The starting design is a 123-residue nanobody that rests its CDR3 loop against a PemK/MazF family toxin from Bacteroidota, part of a type II toxin-antitoxin system. All structures and binding effects described here come from computation rather than measurement.

Target: MLIRPVVILAETSLDITTCFITTQVQWQESTDALLTPNIINGLKKPSLIRTSKIATLSKSLVKGVLGRLTVTEIANLDTKLKLLLQIS

Starting nanobody: QVQLQESGGGLVQAGGSLRVSCAASGRPVSEYRVAWFRQAPGKEREFLAAMSWSGGTDYGDSVRGRFTISRDYAKNSVDLQLDGLRPEDTAVYYCAAVGKYYYGRDAEYYDYWGQGTQVTVSS

Predicted structure:
Amino acid sequence: MLIRPVVILAETSLDITTCFITTQVQWQESTDALLTPNIINGLKKPSLIRTSKIATLSKSLVKGVLGRLTVTEIANLDTKLKLLLQIS
Amino acid sequence: QVQLQESGGGLVQAGGSLRVSCAASGRPVSEYRVAWFRQAPGKEREFLAAMSWSGGTDYGDSVRGRFTISRDYAKNSVDLQLDGLRPEDTAVYYCAAVGKYYYGRDAEYYDYWGQGTQVTVSS
Repeated sequence: MLIRPVVILAETSLDITTCFITTQVQWQESTDALLTPNIINGLKKPSLIRTSKIATLSKSLVKGVLGRLTVTEIANLDTKLKLLLQIS
Repeated sequence: QVQLQESGGGLVQAGGSLRVSCAASGRPVSEYRVAWFRQAPGKEREFLAAMSWSGGTDYGDSVRGRFTISRDYAKNSVDLQLDGLRPEDTAVYYCAAVGKYYYGRDAEYYDYWGQGTQVTVSS
């Protein structure tokens, strides 16, 4: 089991579709969404949502919630997802 | 900046039904996870049901089978059908919303709230 933060993009009855979050911001790619720590997202360090690292996981693997994304963070993530998937 | 307004509360006899409605304005309801909570005096706010932005539903254990959540895009609303009502269902019913990519039940993470609608069930 990974103890690593993720963003949950979608949920079905048993599974979640996720993007991994990393603190290795020096390796940022054009499809990554940068997150600055704040009280809403619950992060402690600058981090990247790695849209290219999509995984489907069982809901039973979720251990807790750090927080949620702000309106601006959601908009940026959506932009990066569109860039990755080449949709408009 | 979604704004939420509940309606449909009232007085109903035990065994009866009521439909409460959460009308959203300012933004499409499809951009949010919209949830219903209730709170009786002296009790904690209780999660009832949620409609996720993608259309998935989530029901609390105490109301599964009796309450049904639905979304109406034409009215930009999320409604909760309350069937088989009991006196212990008496509470203020609140609608709440949070941005898409949250899937939990914790009231503290919901950013937008209506003012509530009273549901009173008499025996």

Numbering runs sequentially along each chain, not by an antibody scheme, and all changes are in the binder.

The binder's Tyr101 lies between strand residues Val7 and Leu9 and helix residues Ile74 and Leu77 of the target, hydrogen-bonding to target Asp78, which also pairs with binder Lys100. Binder Tyr103 covers target Ile8 to Glu11 and hydrogen-bonds to the Leu9 backbone. Binder Tyr102, Tyr109 and Asp111 gather around the target's loop residue Arg68.

What does p.Tyr101Lys/p.Tyr103Phe/p.Tyr109Glu do to CDR3?

Result: It ranks far lower than the start, with no reliable pose. Two contacting rings become charged side chains, plausibly a poor match for greasy surfaces, but no single change can be blamed.

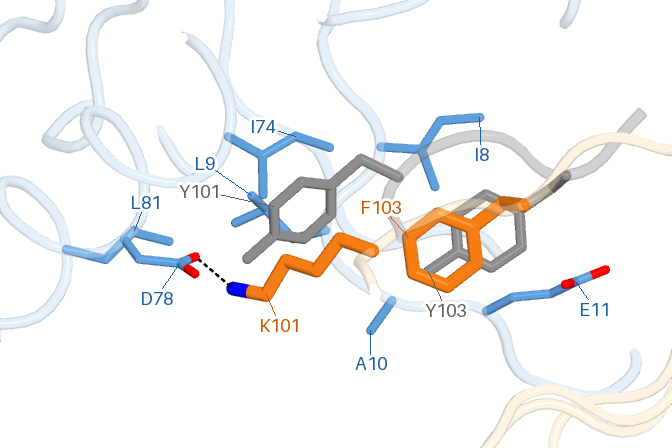
Changes p.Tyr101Lys/p.Tyr103Phe near target Leu9, Ile74 and Asp78, with old side chains gray, new ones orange and target residues blue. Only one of the repeated predictions is pictured each time, with dashes for its possible hydrogen bonds; the description keeps to bonds found in a majority of the models.

How does p.Tyr103Glu/p.Tyr109Ser fare?

Result: The predicted effect is negative, and the pose is uncertain. Both rings are lost, and the new acid could be repelled by target Glu11.

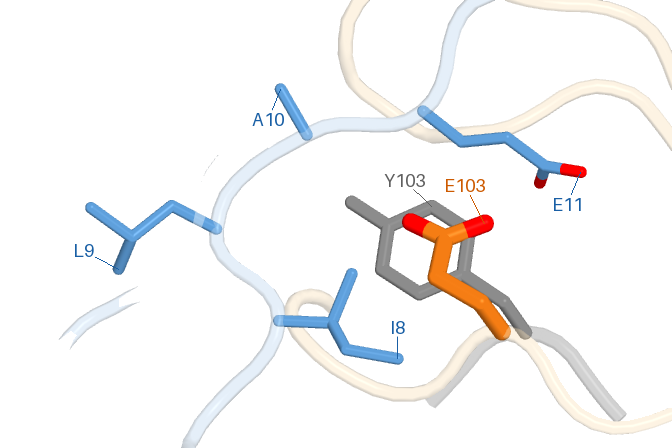
Change p.Tyr103Glu beside target Ile8 to Glu11.

What about p.Gly99Asn/p.Tyr101Asp/p.Tyr109Phe?

Result: The calculation strongly disfavors it and cannot place it confidently. Gly99 only grazed target Ile74, while Asp101 would bring a negative charge to hydrophobic residues and target Asp78, a possible cause.

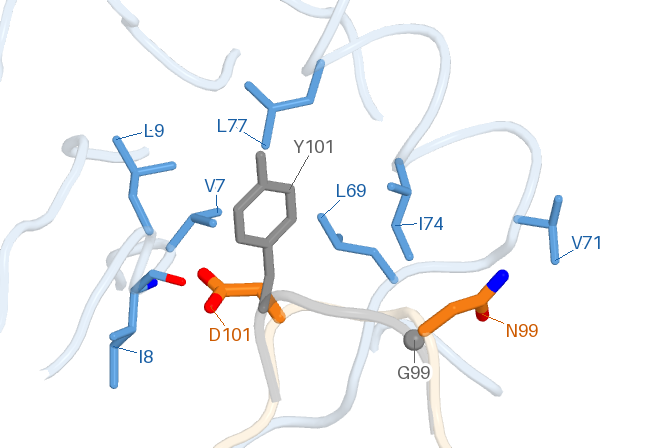
Changes p.Gly99Asn/p.Tyr101Asp, laid onto the earlier pose, near target Leu9, Ile74 and Leu77.

Where does p.Tyr101His/p.Tyr103Leu/p.Asp111Tyr rank?

Result: Far below the start, again without a dependable pose. Two tyrosines shrink and the acid paired with target Arg68 disappears, so the effects cannot be separated.

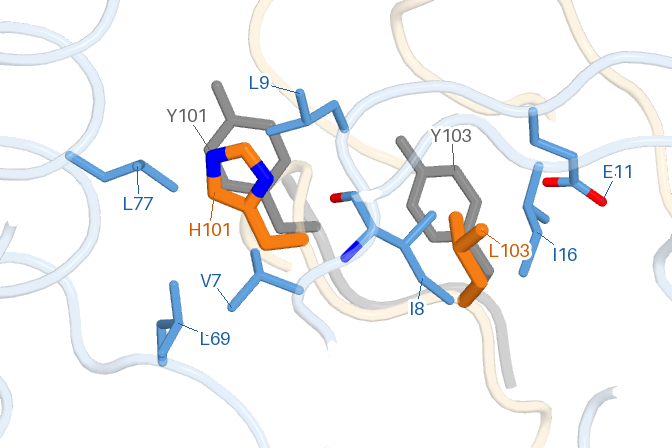
Changes p.Tyr101His/p.Tyr103Leu near target Ile8, Leu9 and Leu77.

What happens with p.Tyr109Phe alone?

Result: The ranking barely moves, so the start stays. Phenylalanine still touches target Val65 and Arg68 and keeps the backbone hydrogen bond to Arg68. The hydroxyl seems dispensable, which points to the other two changes in the third round.

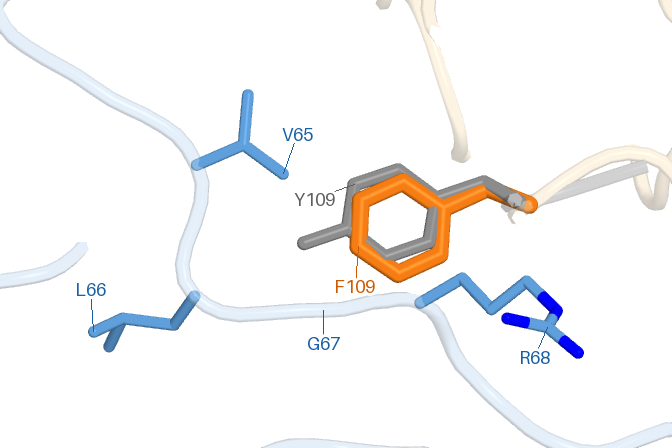
Change p.Tyr109Phe beside target Val65 to Arg68.

And p.Tyr102Ile?

Result: It ranks level with the start and is not kept. Isoleucine adds target Val65 to the Arg68 contact, and binder Arg33 pairs with target Glu11. Binder Tyr103 lets go of target Leu9 and Ala10, perhaps offsetting those gains.

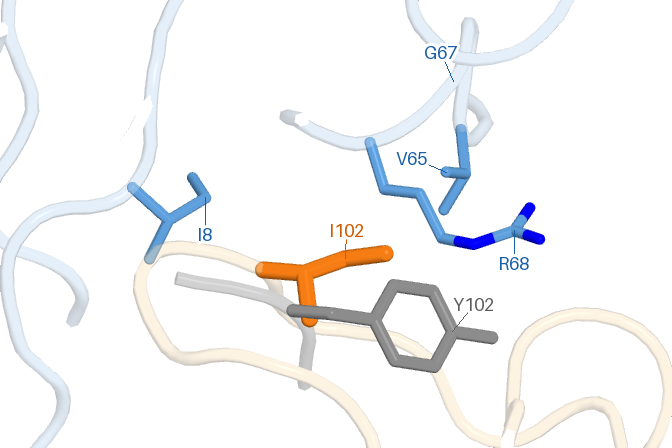
Change p.Tyr102Ile near target Val65 and Arg68.

What follows from p.Tyr103Phe/p.Tyr109Met?

Result: It ranks higher and becomes the best design so far. Phe103 still covers target Ile8 to Glu11, without the hydrogen bond. Met109 keeps the backbone bond to target Arg68 but leaves Val65 and Gly67. Binder Arg33 gains a salt bridge to target Glu11, which binder Ser52 now touches. Neither change can take sole credit.

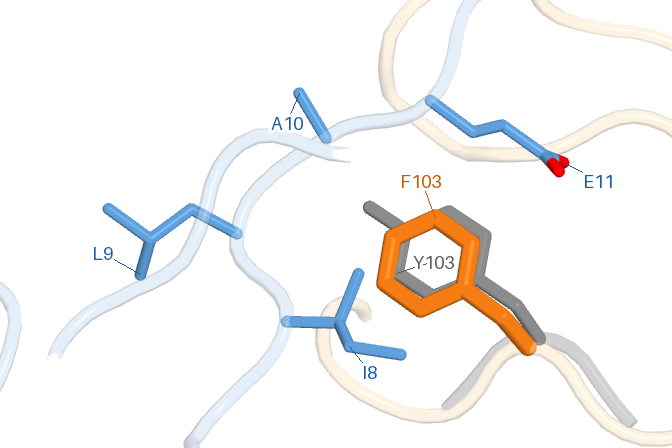
Change p.Tyr103Phe against target Ile8 to Glu11.

On this new base, what does p.Val98Asp do?

Result: It scores far below, with no trustworthy pose. Valine only brushed target Arg68, so the contacts explain little. An acid at the foot of CDR3 may disturb the loop's shape.

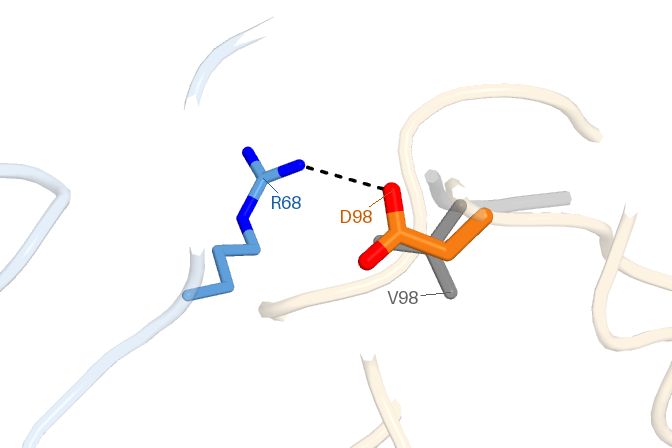
Change p.Val98Asp near target Arg68.

How does p.Tyr102Phe compare?

Result: The calculation favors it, and it is carried forward. Without its hydroxyl, the ring meets target Val65 as well as Arg68. Binder Phe103 leaves target Leu9 and Ala10 and now lies among Ile8, Glu11, Ile16, Lys59 and Val62, while binder Thr57 bonds through its backbone to target Lys59. Isoleucine also reached Val65 without a gain, so the ring itself may matter.

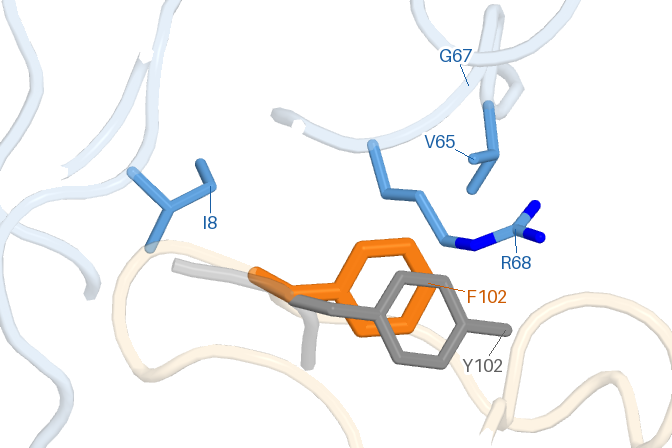
Change p.Tyr102Phe near target Val65 and Arg68.

What is the effect of p.Tyr101Met?

Result: It ranks far worse. Tyrosine touched target Ile8, Leu9, Leu69, Ile74 and Leu77 and hydrogen-bonded to Asp78; methionine reaches only Leu77. Greasiness alone seems insufficient here: the site apparently needs a broad ring with a polar tip.

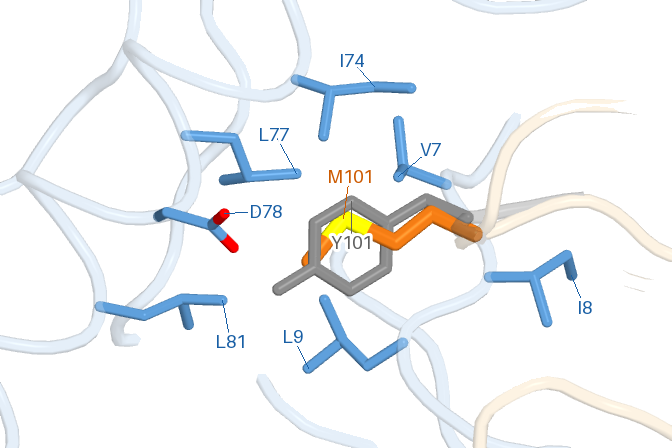
Change p.Tyr101Met near target Leu9, Ile74, Leu77 and Asp78.

In CDR2, what does p.Ser54Leu do?

Result: The predicted effect is negligible, and serine stays. Leucine cannot repeat serine's hydrogen bond to the target's Glu11 backbone and hardly reaches Ala10. A new salt bridge from binder Asp58 to target Lys59 may compensate.

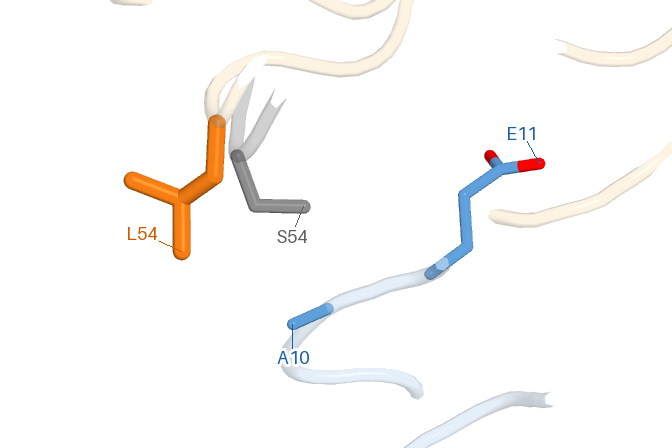
Change p.Ser54Leu beside target Ala10 and Glu11.

How does p.Asp111Thr turn out?

Result: It is strongly disfavored. Aspartate lay against target Arg68 in a salt bridge, whereas threonine offers only a hydrogen bond. Binder Val98 also loses that arginine, so a looser fit around it may be responsible.

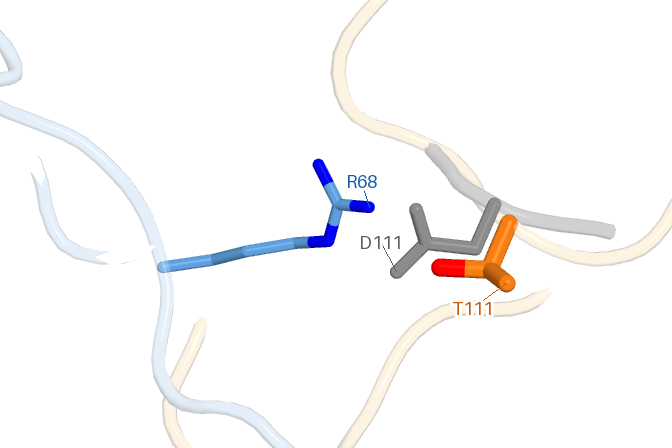
Change p.Asp111Thr beside target Arg68.

What about p.Phe102Leu/p.Phe103Arg?

Result: It ranks far lower, and its placement is unreliable. Both rings go, and arginine would bring positive charge near target Ile8, Ile16, Val62 and Lys59, a likely mismatch, though not tested alone.

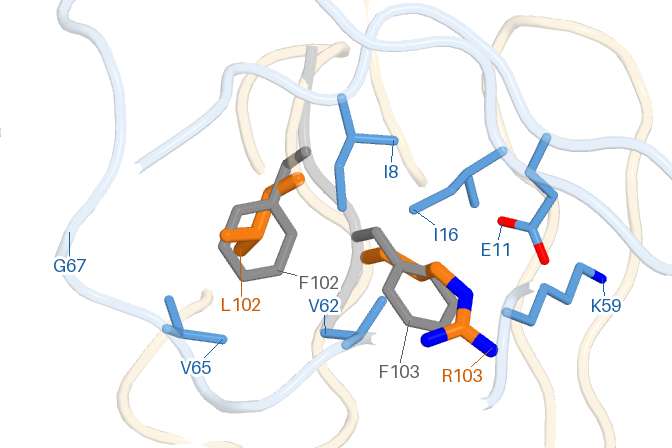
Changes p.Phe102Leu/p.Phe103Arg near target Ile16, Lys59, Val62 and Val65.

Where does p.Ser54Asn/p.Gly99Pro/p.Asp111Pro land?

Result: It scores above the best design so far and replaces it. Asn54 keeps serine's contacts, Pro99 grazes target Arg68 and Ile74, and Pro111 rests on Arg68 without a salt bridge. Binder Trp53 gains target Ile8 and Leu9, while binder Met109 loses its backbone bond. The prolines may stiffen CDR3 helpfully, but no change is isolated.

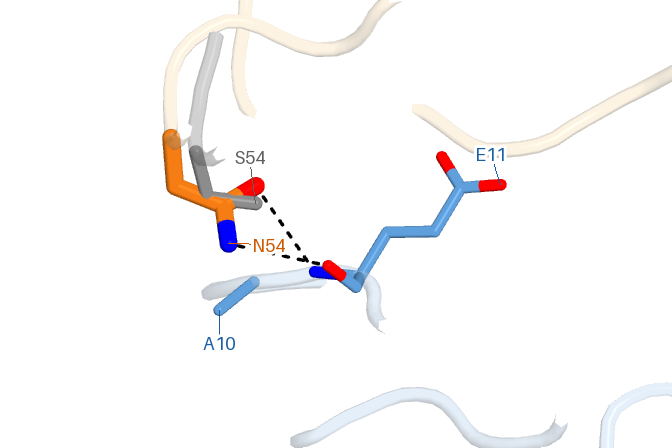
Change p.Ser54Asn beside target Ala10 and Glu11.

What does p.Phe103Tyr do in this setting?

Result: The ranking is essentially unchanged, and phenylalanine stays. Both rings touch the same target residues, so the hydroxyl appears tolerated but unneeded.

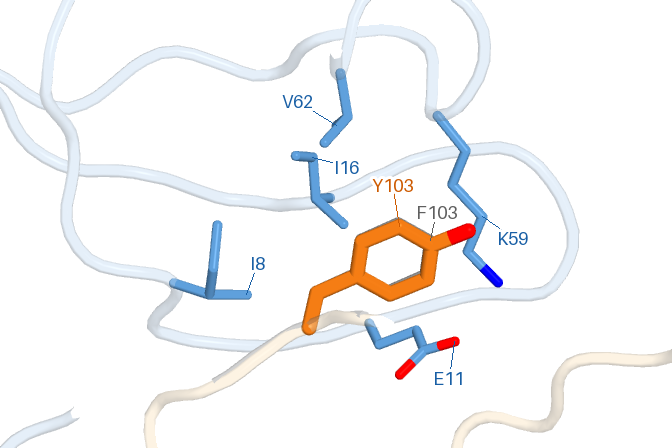
Change p.Phe103Tyr among target Ile8, Glu11, Ile16, Lys59 and Val62.

And p.Pro99Arg/p.Phe103Tyr/p.Pro111Arg?

Result: It ranks lower. Since Tyr103 alone was neutral, suspicion falls on the arginines that replace the prolines. Arg99 gains packing on target Val71 and Ile74, but Arg111 sets a positive charge beside target Arg68, and binder Trp53 loses contacts.

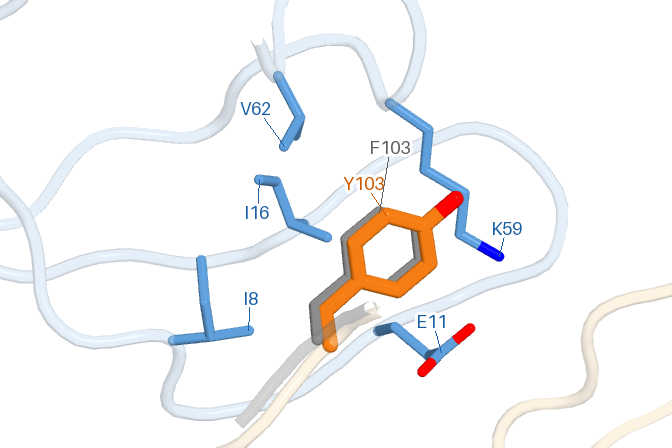
Change p.Phe103Tyr near target Ile8, Ile16 and Val62.

How does p.Gly56Ser, in CDR2, fare?

Result: The predicted effect is strongly negative. Glycine only skimmed target Glu11; serine presses on Glu11 and Thr12 and bonds to the Thr12 backbone. Yet binder Ser52 and Thr57 lose their hydrogen bonds, suggesting that even a small side chain displaces this loop.

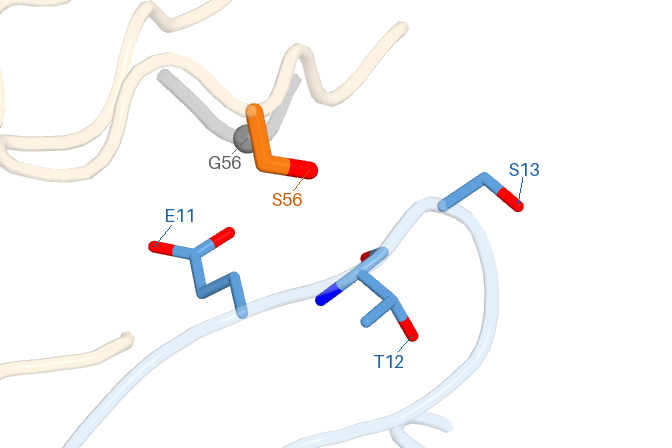
Change p.Gly56Ser beside target Glu11, Thr12 and Ser13.

What comes of p.Asn54Ser/p.Phe102Tyr/p.Phe103Tyr?

Result: It ranks worse. All three positions keep their contacts, but binder Asp58 loses its salt bridge to target Lys59 and binder Tyr101 loses target Leu81, despite gains elsewhere. The earlier preference for Phe102 suggests its new hydroxyl contributes.

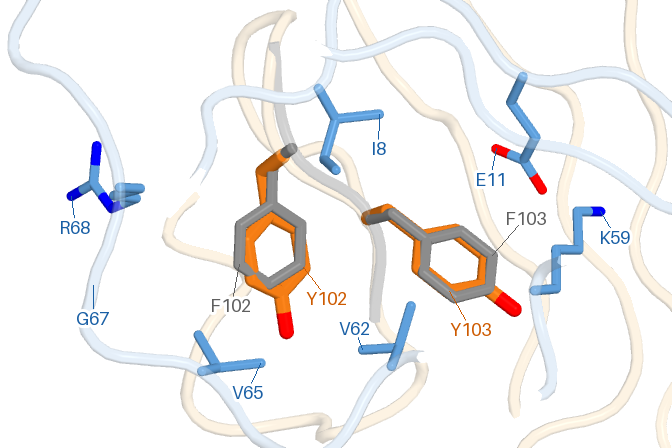
Changes p.Phe102Tyr/p.Phe103Tyr near target Ile8, Val62, Val65 and Arg68.

The overall best design is p.Ser54Asn/p.Gly99Pro/p.Tyr102Phe/p.Tyr103Phe/p.Tyr109Met/p.Asp111Pro. It ranks far higher than the start, with a confidently predicted interface.

Final nanobody: QVQLQESGGGLVQAGGSLRVSCAASGRPVSEYRVAWFRQAPGKEREFLAAMSWNGGTDYGDSVRGRFTISRDYAKNSVDLQLDGLRPEDTAVYYCAAVPKYFFGRDAEMYPYWGQGTQVTVSS

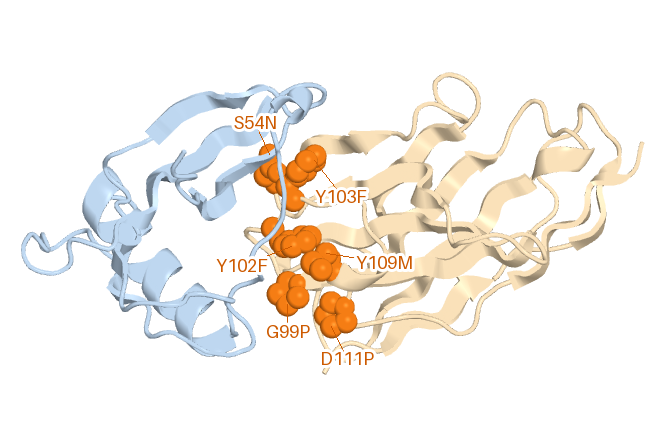
The final complex, with the target pale blue, the binder pale orange and side chains that differ from the start as orange spheres.

The predictions favor three aromatic residues in the binder's CDR3: Tyr101 filling the hydrophobic site between strand and helix and bonding to target Asp78, Phe102 against target Val65 and Arg68, and phenylalanine or tyrosine at 103 over target Ile8, Ile16 and Val62. Around them, the best design pairs Lys100 with target Asp78, sets Val98 and Pro111 on target Arg68, and uses Arg33, Ser52 and Asn54 as polar partners for target Glu11, with Trp53 on the neighbouring strand. Binder position 109 accepts tyrosine, phenylalanine or methionine.

The calculation argues against replacing Tyr101, adding a side chain at Gly56, or putting aspartate at 98 or threonine at 111. Less certainly, because they came with other changes, it also disfavors charges at 103 and arginine at 111.